Mutating a nanobody against the bacterial UPF0235 protein SMC1_03020

The starting design is a 124-residue nanobody (VHH) for which the modelling finds no dependable way of sitting on its target, the UPF0235 protein SMC1_03020. All structures here are computed, and so is every verdict on whether a mutation strengthens, weakens or maintains binding; nothing is measured.

Target sequence: MRISVRVIPGSSRSDVEPGDPWRVHVHARPAEGKANEELLQILSRHFGVARSAVRILRGHASRSKTVEIGLEDTAMAEDTR

Starting nanobody: DVQLVESGGGLVHPGGSLRLSCAASGRTFGVFLMGWFRQAPGKDREFVAAILIEGGSTYYADSVQGRFTISRDNDKNSVYLQMNSLKPEDTAVYYCAARARPPNLPGGLGKLYWGRGTQVTVSS

Predicted starting complex, target first:
Amino acid sequence: MRISVRVIPGSSRSDVEPGDPWRVHVHARPAEGKANEELLQILSRHFGVARSAVRILRGHASRSKTVEIGLEDTAMAEDTR
Amino acid sequence: DVQLVESGGGLVHPGGSLRLSCAASGRTFGVFLMGWFRQAPGKDREFVAAILIEGGSTYYADSVQGRFTISRDNDKNSVYLQMNSLKPEDTAVYYCAARARPPNLPGGLGKLYWGRGTQVTVSS
């Protein structure tokens, strides 16, 4: 599944507003350089998937991103055993 | 746990419509996401559509956007897939899926449950 995301940095709260685009509020400020990882952790918790199932496809350096979410992902690496 | 039962599959001509249903039963109070996947012979299972139980937001694969509509009925713990303008490439086994969290792990990894599947065949 792919979604368009608008990252809202420097927020006092972590929040997810589904839509087109999704609006995702992150605590990281623009100068901190950690907004991408915080975004992916927020989305993995929201969908209840492993962190590895969520990745940025486009817009790594932009507030507007395309993100892929593997909704079929059931577990971490142990499934490969 | 959660049991999922699909219905509504069948044979239909190209351009036709079908409505799939999926009923969830068992310990359903932790279900936060429901959706549909499909698997054609010789291909990997692919995402079709999903709906968030909280808020009702919907998501579609590019290949079905504008033709399929996912919806739900909270009173019956059911989701539906309205499939319009069906094409031969939509032929597959359609699986209902649900993702649920235990009450003691909010925001954690959700457990994924699958139905048995229902066959959809689009052929002239």

Residues are numbered sequentially along each chain, not by an antibody scheme. Every mutation is in the binder, and each trial is built on and compared with the working design, meaning the best one so far.

Q: What does L109V do in CDR3?

A: Predicted binding stays about level, and the mutation is not kept. Valine is a shorter hydrophobic side chain than leucine, and here it only grazes the target's Glu78. With no settled starting pose, there is no earlier contact to compare.

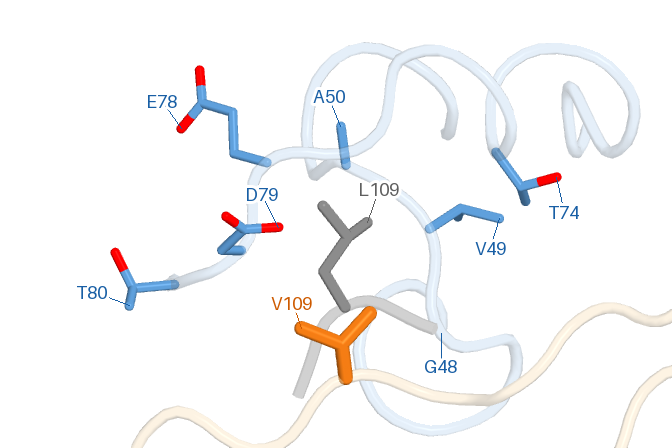
L109V near target Gly48, Val49 and Glu78, with the old side chain in gray, the new one in orange and target residues in blue. The close-ups each come from a single predicted structure, whose polar contacts are dashed; only those that persist from model to model count as bonds in the text.

Q: How does L52F fare in CDR2?

A: It makes no real difference to the prediction. The aromatic ring offers more surface for packing, but the binder's placement is uncertain with either residue. The starting sequence remains the working design.

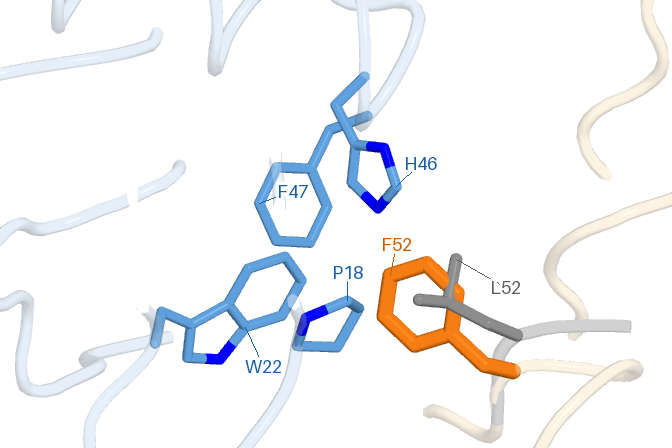
L52F with target Pro18, Trp22, His46 and Phe47.

Q: What comes of I53L+P102N?

A: The prediction is essentially unchanged, and neither mutation is retained. In CDR2, Leu53 finds no lasting contact with the target. In CDR3, a polar, more flexible asparagine replaces proline and merely brushes the target's Asp79.

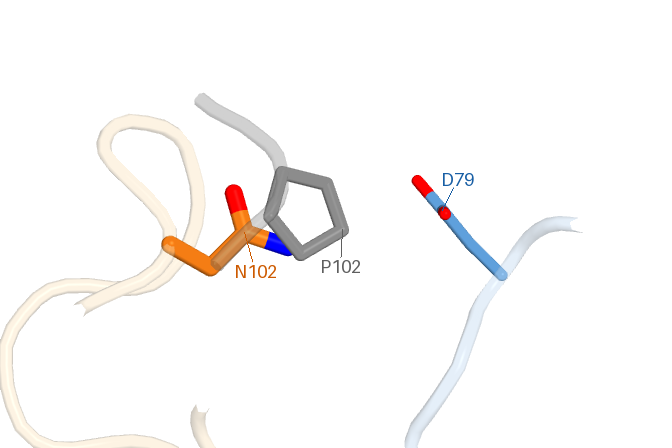
P102N beside target Asp79.

Q: What is the effect of S57I+L112Q?

A: The pair brings a predicted gain, and there is now a pose to interpret. In CDR2, Ile57 lies against the target's Gly19 and Asp20, where a larger nonpolar side chain can cover more of the loop than serine could. In CDR3, Gln112 forms a hydrogen bond to the backbone of target Leu71, something a leucine side chain cannot do. Either or both could be responsible, since they are not tested separately. Both enter the working design.

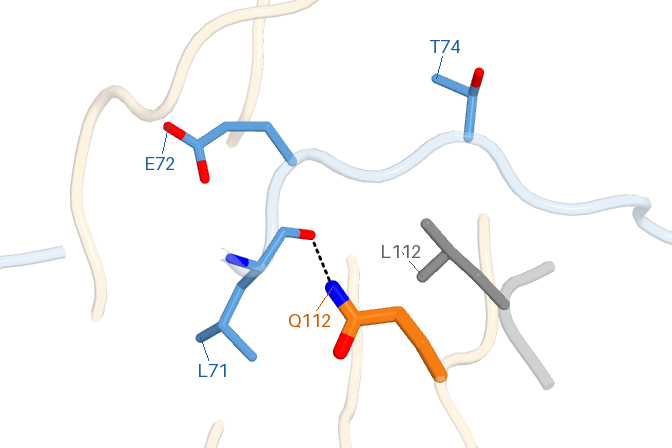
L112Q with target Leu71, Glu72 and Thr74.

Q: What happens with F32W+L52V?

A: A predicted loss follows, and the pair is discarded. In the working design, Phe32 of CDR1 rests on the target's Phe47, and Leu52 of CDR2 on the target's Trp22. After the mutations the binder has no reliable placement. Tryptophan may be too bulky for its spot, or valine too short to reach its partner, but this trial cannot tell which.

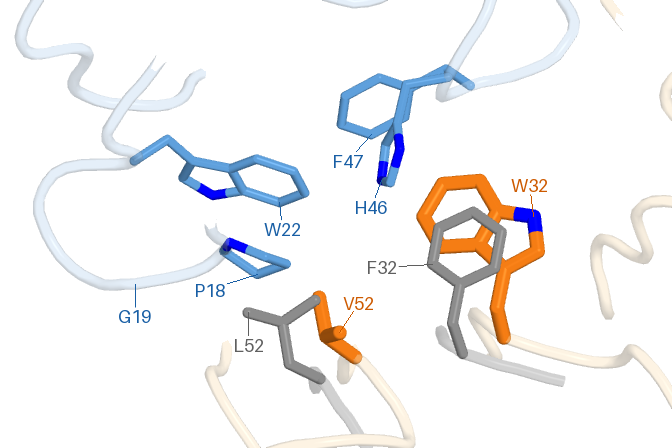
F32W+L52V with target Pro18, Gly19, Trp22, His46 and Phe47.

Q: How does CDR3 respond to G110F?

A: The predicted loss is large, so glycine stays. Gly110 lightly touches the target's Phe47 and Gly48, whereas the phenylalanine variant cannot be placed with any certainty. Glycine lets a backbone bend unusually and approach a surface closely, and a ring here may interfere with either.

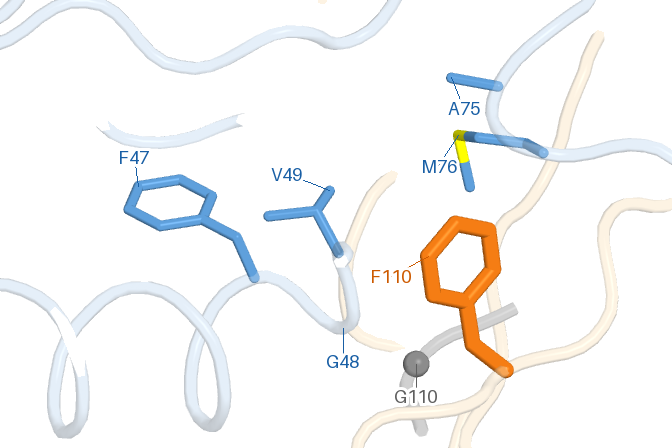
G110F with target Phe47, Gly48, Val49 and Met76.

Q: What does L105N, also in CDR3, change?

A: The prediction holds roughly steady. Leu105 makes only glancing contact with the target's Arg45, and the polar asparagine makes no consistent contact. The position appears to contribute little to this interface, and the working design keeps its leucine.

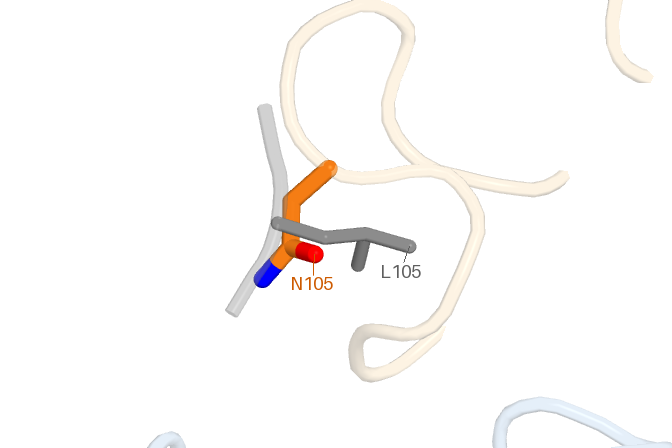
L105N, with the old binder laid onto the new pose and no target residue near enough to draw.

Q: What about A100K in CDR3?

A: It yields a predicted gain and joins the working design. Ala100 has no regular contact with the target, and Lys100 only skims target His46, so the lysine's own contact explains little.

More changes around it. Binder Phe32 now packs against target His46, Leu52 reaches target Pro18, and Arg99 hydrogen-bonds to the backbone of target Leu71, although Arg101 gives up its hydrogen bond to His46. The benefit may be indirect, through the way the binder's loops settle.

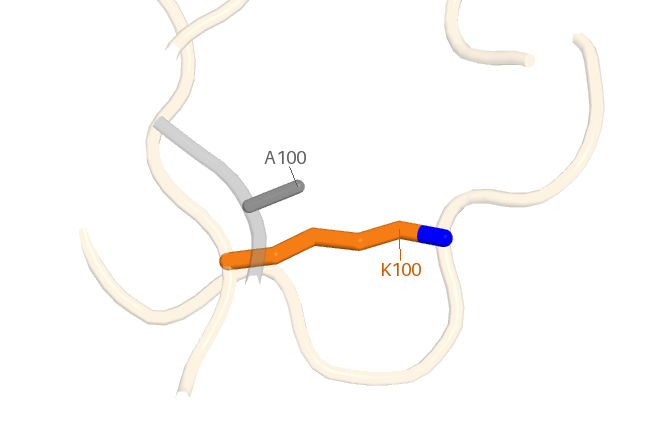
A100K, with no target residue close enough to be drawn.

Q: What does G110Y do?

A: This is a predicted loss, and it is set aside. In the current working design, Gly110 makes a backbone-to-backbone hydrogen bond with Arg45 in the target's helix. Tyr110 looks well connected, bonding to the backbone of target Arg45 and His46 and lying against His46, Phe47 and Gly48.

However, the binder shifts, and its Phe32, Leu52 and Ile57 lose their contacts with target His46, Pro18 and Asp20, respectively. Making room for the ring seems to cost more across the interface than it earns locally.

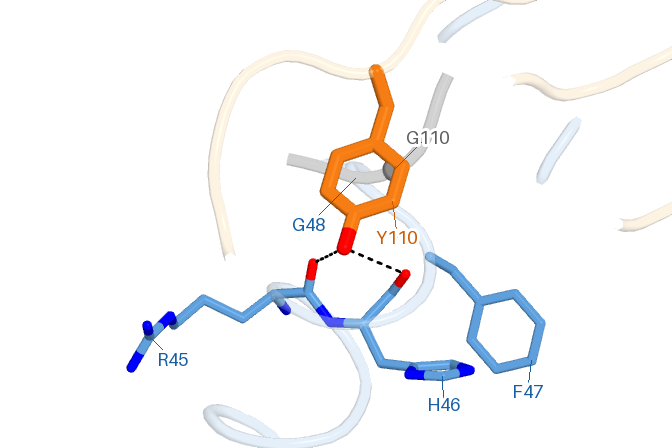
G110Y with target Arg45, His46, Phe47 and Gly48.

Q: How does K100E compare?

A: Reversing the charge gives a predicted loss, and lysine is retained. The faint contact with target His46 disappears and the binder moves. Its framework Phe37 comes off target Leu71, Leu52 off Pro18, and Leu109 off Arg45. Lysine thus does better than both alanine and glutamate, perhaps through its charge or its effect on the loop, though no salt bridge is seen to explain the preference.

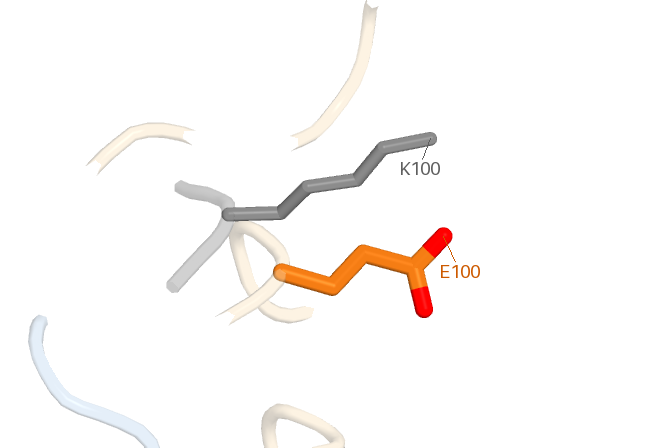
K100E, with no target residue within drawing range.

Q: What follows from F32K in CDR1?

A: The result is a predicted loss, so Phe32 remains. Its ring nestles against the target's Trp22, His46 and Phe47. Lysine touches only His46 among these, though it hydrogen-bonds to both that residue's side chain and its backbone.

The pose moves as well. Binder Arg99 trades its bond to the target's Leu71 backbone for one to Gly48, Pro102 slides from target His46 to Phe47 and Gly48, and Ile57 leaves target Asp20. New polar bonds apparently do not make up for a ring that fits among aromatic neighbours.

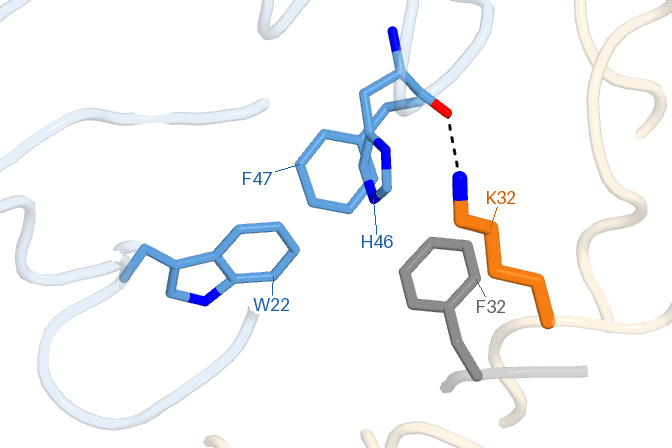
F32K with target Trp22, His46 and Phe47.

Q: And Y59R in CDR2?

A: It causes a large predicted loss and is dropped. Tyr59 does double duty on the target's strands, packing against Met1 and Ile3 while hydrogen-bonding to Trp22. With arginine, no trustworthy pose remains. A flexible, charged side chain is probably a poor substitute for a rigid ring and hydroxyl on this largely nonpolar patch.

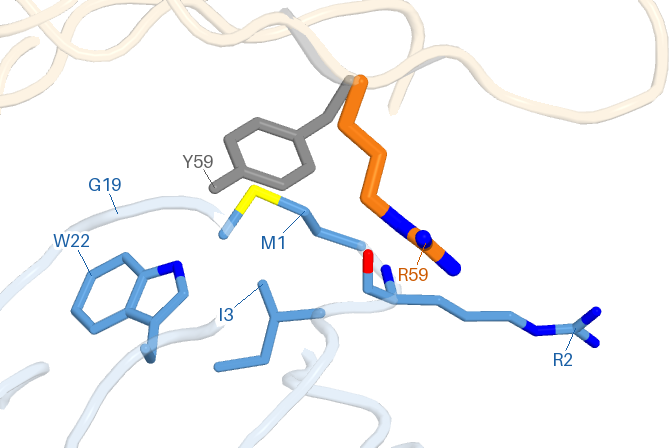
Y59R, with the variant laid onto the earlier design's pose beside target Met1, Ile3 and Trp22.

Q: What is the outcome of L33E+L109I?

A: Together they produce a large predicted loss, and both leucines stay. Leu33 in CDR1 normally touches the target's Met1, and Leu109 in CDR3 leans on the target's Arg45. The variant has no well-defined pose. Placing a negative charge against methionine is a plausible cause, but isoleucine's branching near the backbone could also disturb CDR3. The effects cannot be separated.

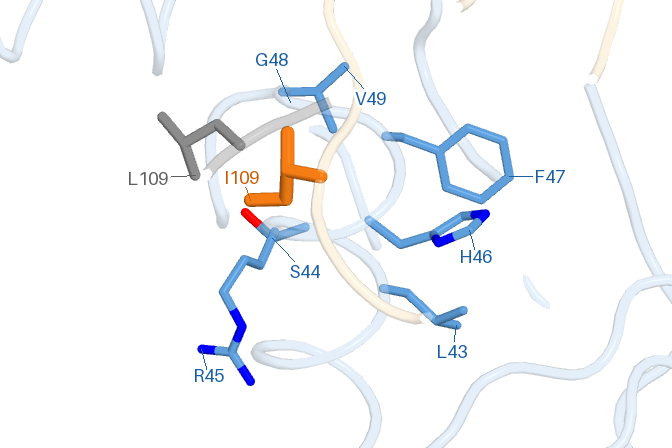
L109I, with the variant laid onto the earlier design's pose near target Ser44, Arg45, His46 and Phe47.

Q: How does G110T behave?

A: Threonine brings a predicted loss and is not adopted. In place of glycine's backbone bond to target Arg45, it packs against target Phe47 and Gly48 and hydrogen-bonds to their backbone. Meanwhile binder Phe32 loses target His46, Ile57 loses Asp20, and Arg99 loses its bond to Leu71.

Phenylalanine, tyrosine and the much smaller threonine all fall short of glycine. This suggests that the position depends on close backbone approach or flexibility.

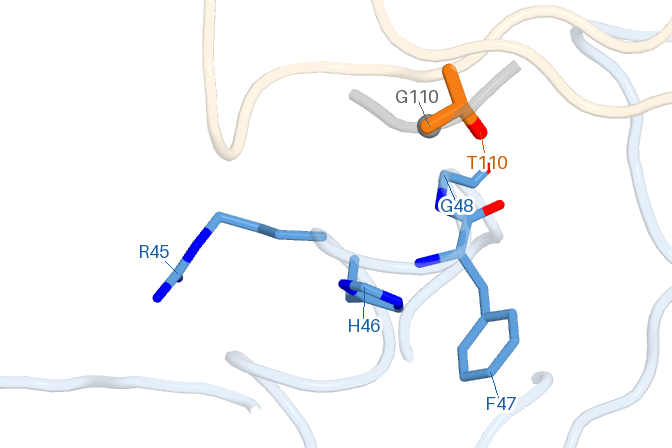
G110T with target Arg45, His46, Phe47 and Gly48.

Q: What does R99Y do in CDR3?

A: It delivers a large predicted gain and is carried into the working design. Arg99 packs against target Phe47 and Leu71 and hydrogen-bonds to the backbone of each. Tyr99 keeps both kinds of contact with Leu71 alone.

Its neighbours adjust. Binder Gln112 moves its hydrogen bond from the target's Leu71 backbone to that of Phe47, Leu33 gains contact with target Leu71, and Leu52 with target Gly19. An uncharged ring likely suits the hydrophobic Leu71 better than arginine does, while its hydroxyl can still satisfy the backbone.

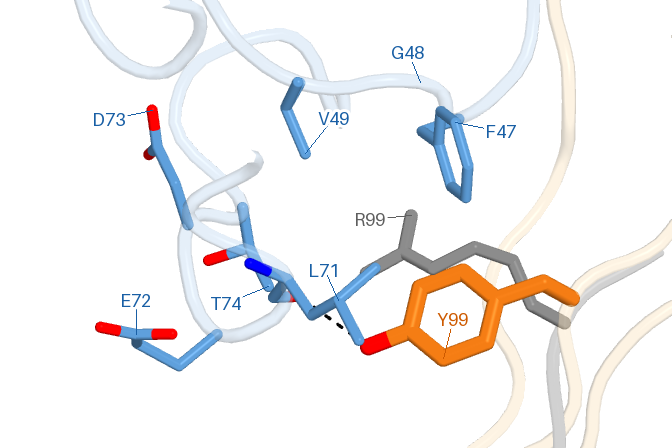
R99Y with target Phe47, Gly48, Leu71 and Glu72.

Q: Where does I57V+P102F lead?

A: It leads to a predicted loss, leaving the working design as it is. The shorter Val57 keeps contact with target Asp20 but not Gly19. Pro102 rests on target His46, while Phe102 finds no stable partner. Binder Arg101 takes up packing on His46, and Gln112 loses its bond to the target's Phe47 backbone. Reduced coverage by CDR2, the removal of proline's rigidity from CDR3, or both could account for the result.

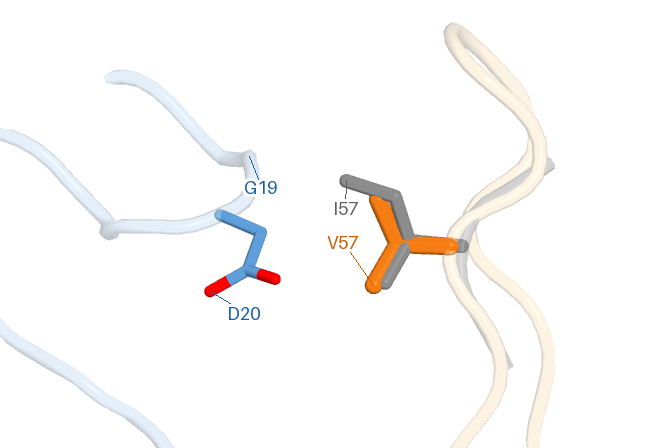
I57V beside target Gly19 and Asp20.

Q: What happens with Y99H?

A: Histidine registers a predicted loss, so tyrosine is kept. The smaller ring still packs against target Leu71 but lacks the hydrogen bond to its backbone. Binder Gln112 returns to that backbone, giving up its bonds to target Phe47 and Gly48, and Leu33 loses contact with Leu71. A ring alone is apparently not enough. Tyrosine's reach and hydroxyl may serve Leu71 and so free Gln112 to bond elsewhere.

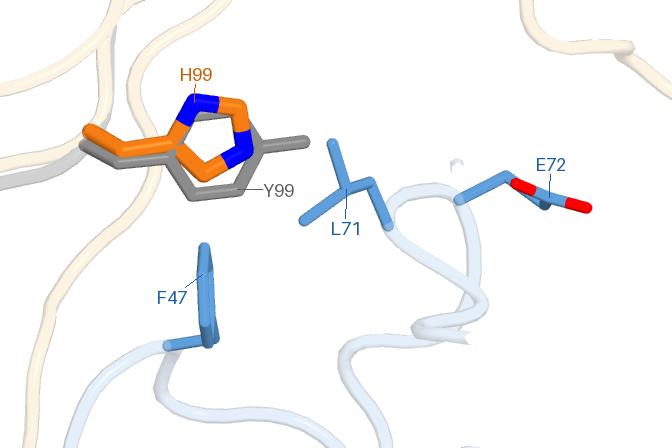
Y99H with target Phe47, Leu71 and Glu72.

Q: How does I57L fare?

A: The prediction is about even, and Ile57 stays. Leucine still touches target Asp20, although both it and binder Leu52 lose contact with target Gly19. Those Gly19 contacts therefore seem dispensable, at least when position 57 holds a hydrophobic side chain of this size.

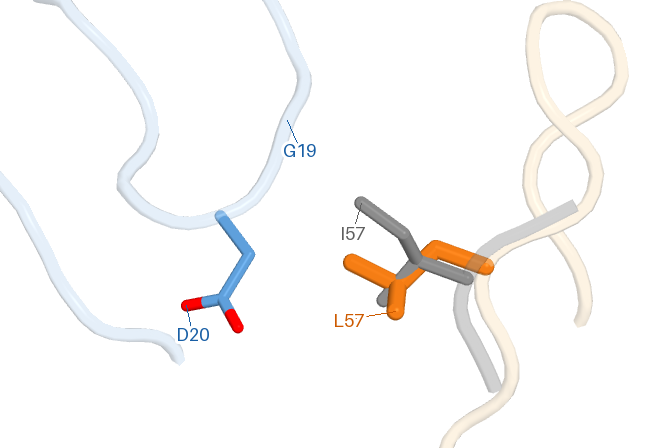
I57L beside target Gly19 and Asp20.

The best design overall carries S57I+R99Y+A100K+L112Q. It shows a large predicted gain over the start and has a well-defined modelled interface.

Final nanobody: DVQLVESGGGLVHPGGSLRLSCAASGRTFGVFLMGWFRQAPGKDREFVAAILIEGGITYYADSVQGRFTISRDNDKNSVYLQMNSLKPEDTAVYYCAAYKRPPNLPGGLGKQYWGRGTQVTVSS

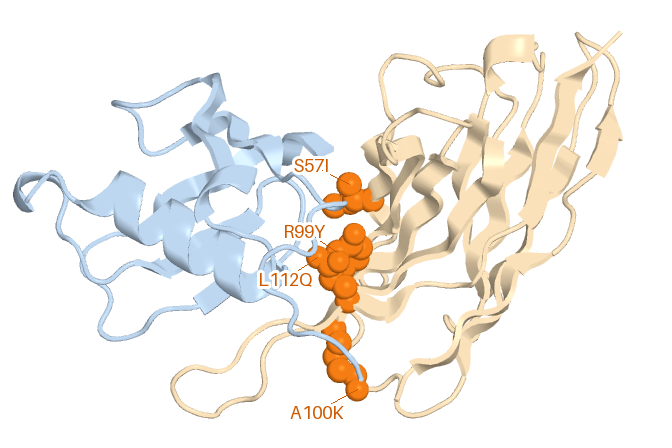
The whole final complex, with the target in pale blue, the binder in pale orange and the side chains that differ from the start as orange spheres.

For this target, the predictions favor nonpolar packing combined with hydrogen bonds to exposed backbone. Around target Leu71, they favor tyrosine at binder position 99 over arginine or histidine, accompanied by Leu33 and the binder's framework Phe37 and Phe47. Framework Trp114 lies against the neighbouring target Glu72. On the target's strands, Tyr59 supplies a ring for Met1 and Ile3 and a hydrogen bond for Trp22. Binder Leu52 and an isoleucine or leucine at 57 cover the target loop from Pro18 to Asp20.

At the target's helix, the favored arrangement places binder Phe32 against His46 and Phe47 as well as nearby Trp22, with Pro102 on His46. Binder Gly108 and Gly110 hydrogen-bond through their backbones to target Arg45, and Leu109 lies against Arg45 and Met76. The polar Gln112 bonds to the backbone of target Phe47, Gly48 and Asp73. Lysine is preferred at binder position 100 despite little direct contact.

The predictions argue against adding a side chain at 110, placing glutamate at 100, or exchanging the rings at 32 and 59 for positive charges. They also disfavor F32W+L52V, L33E+L109I and I57V+P102F as pairs. New contacts at a mutated residue count for little when the rest of the binder gives up its fit to make them.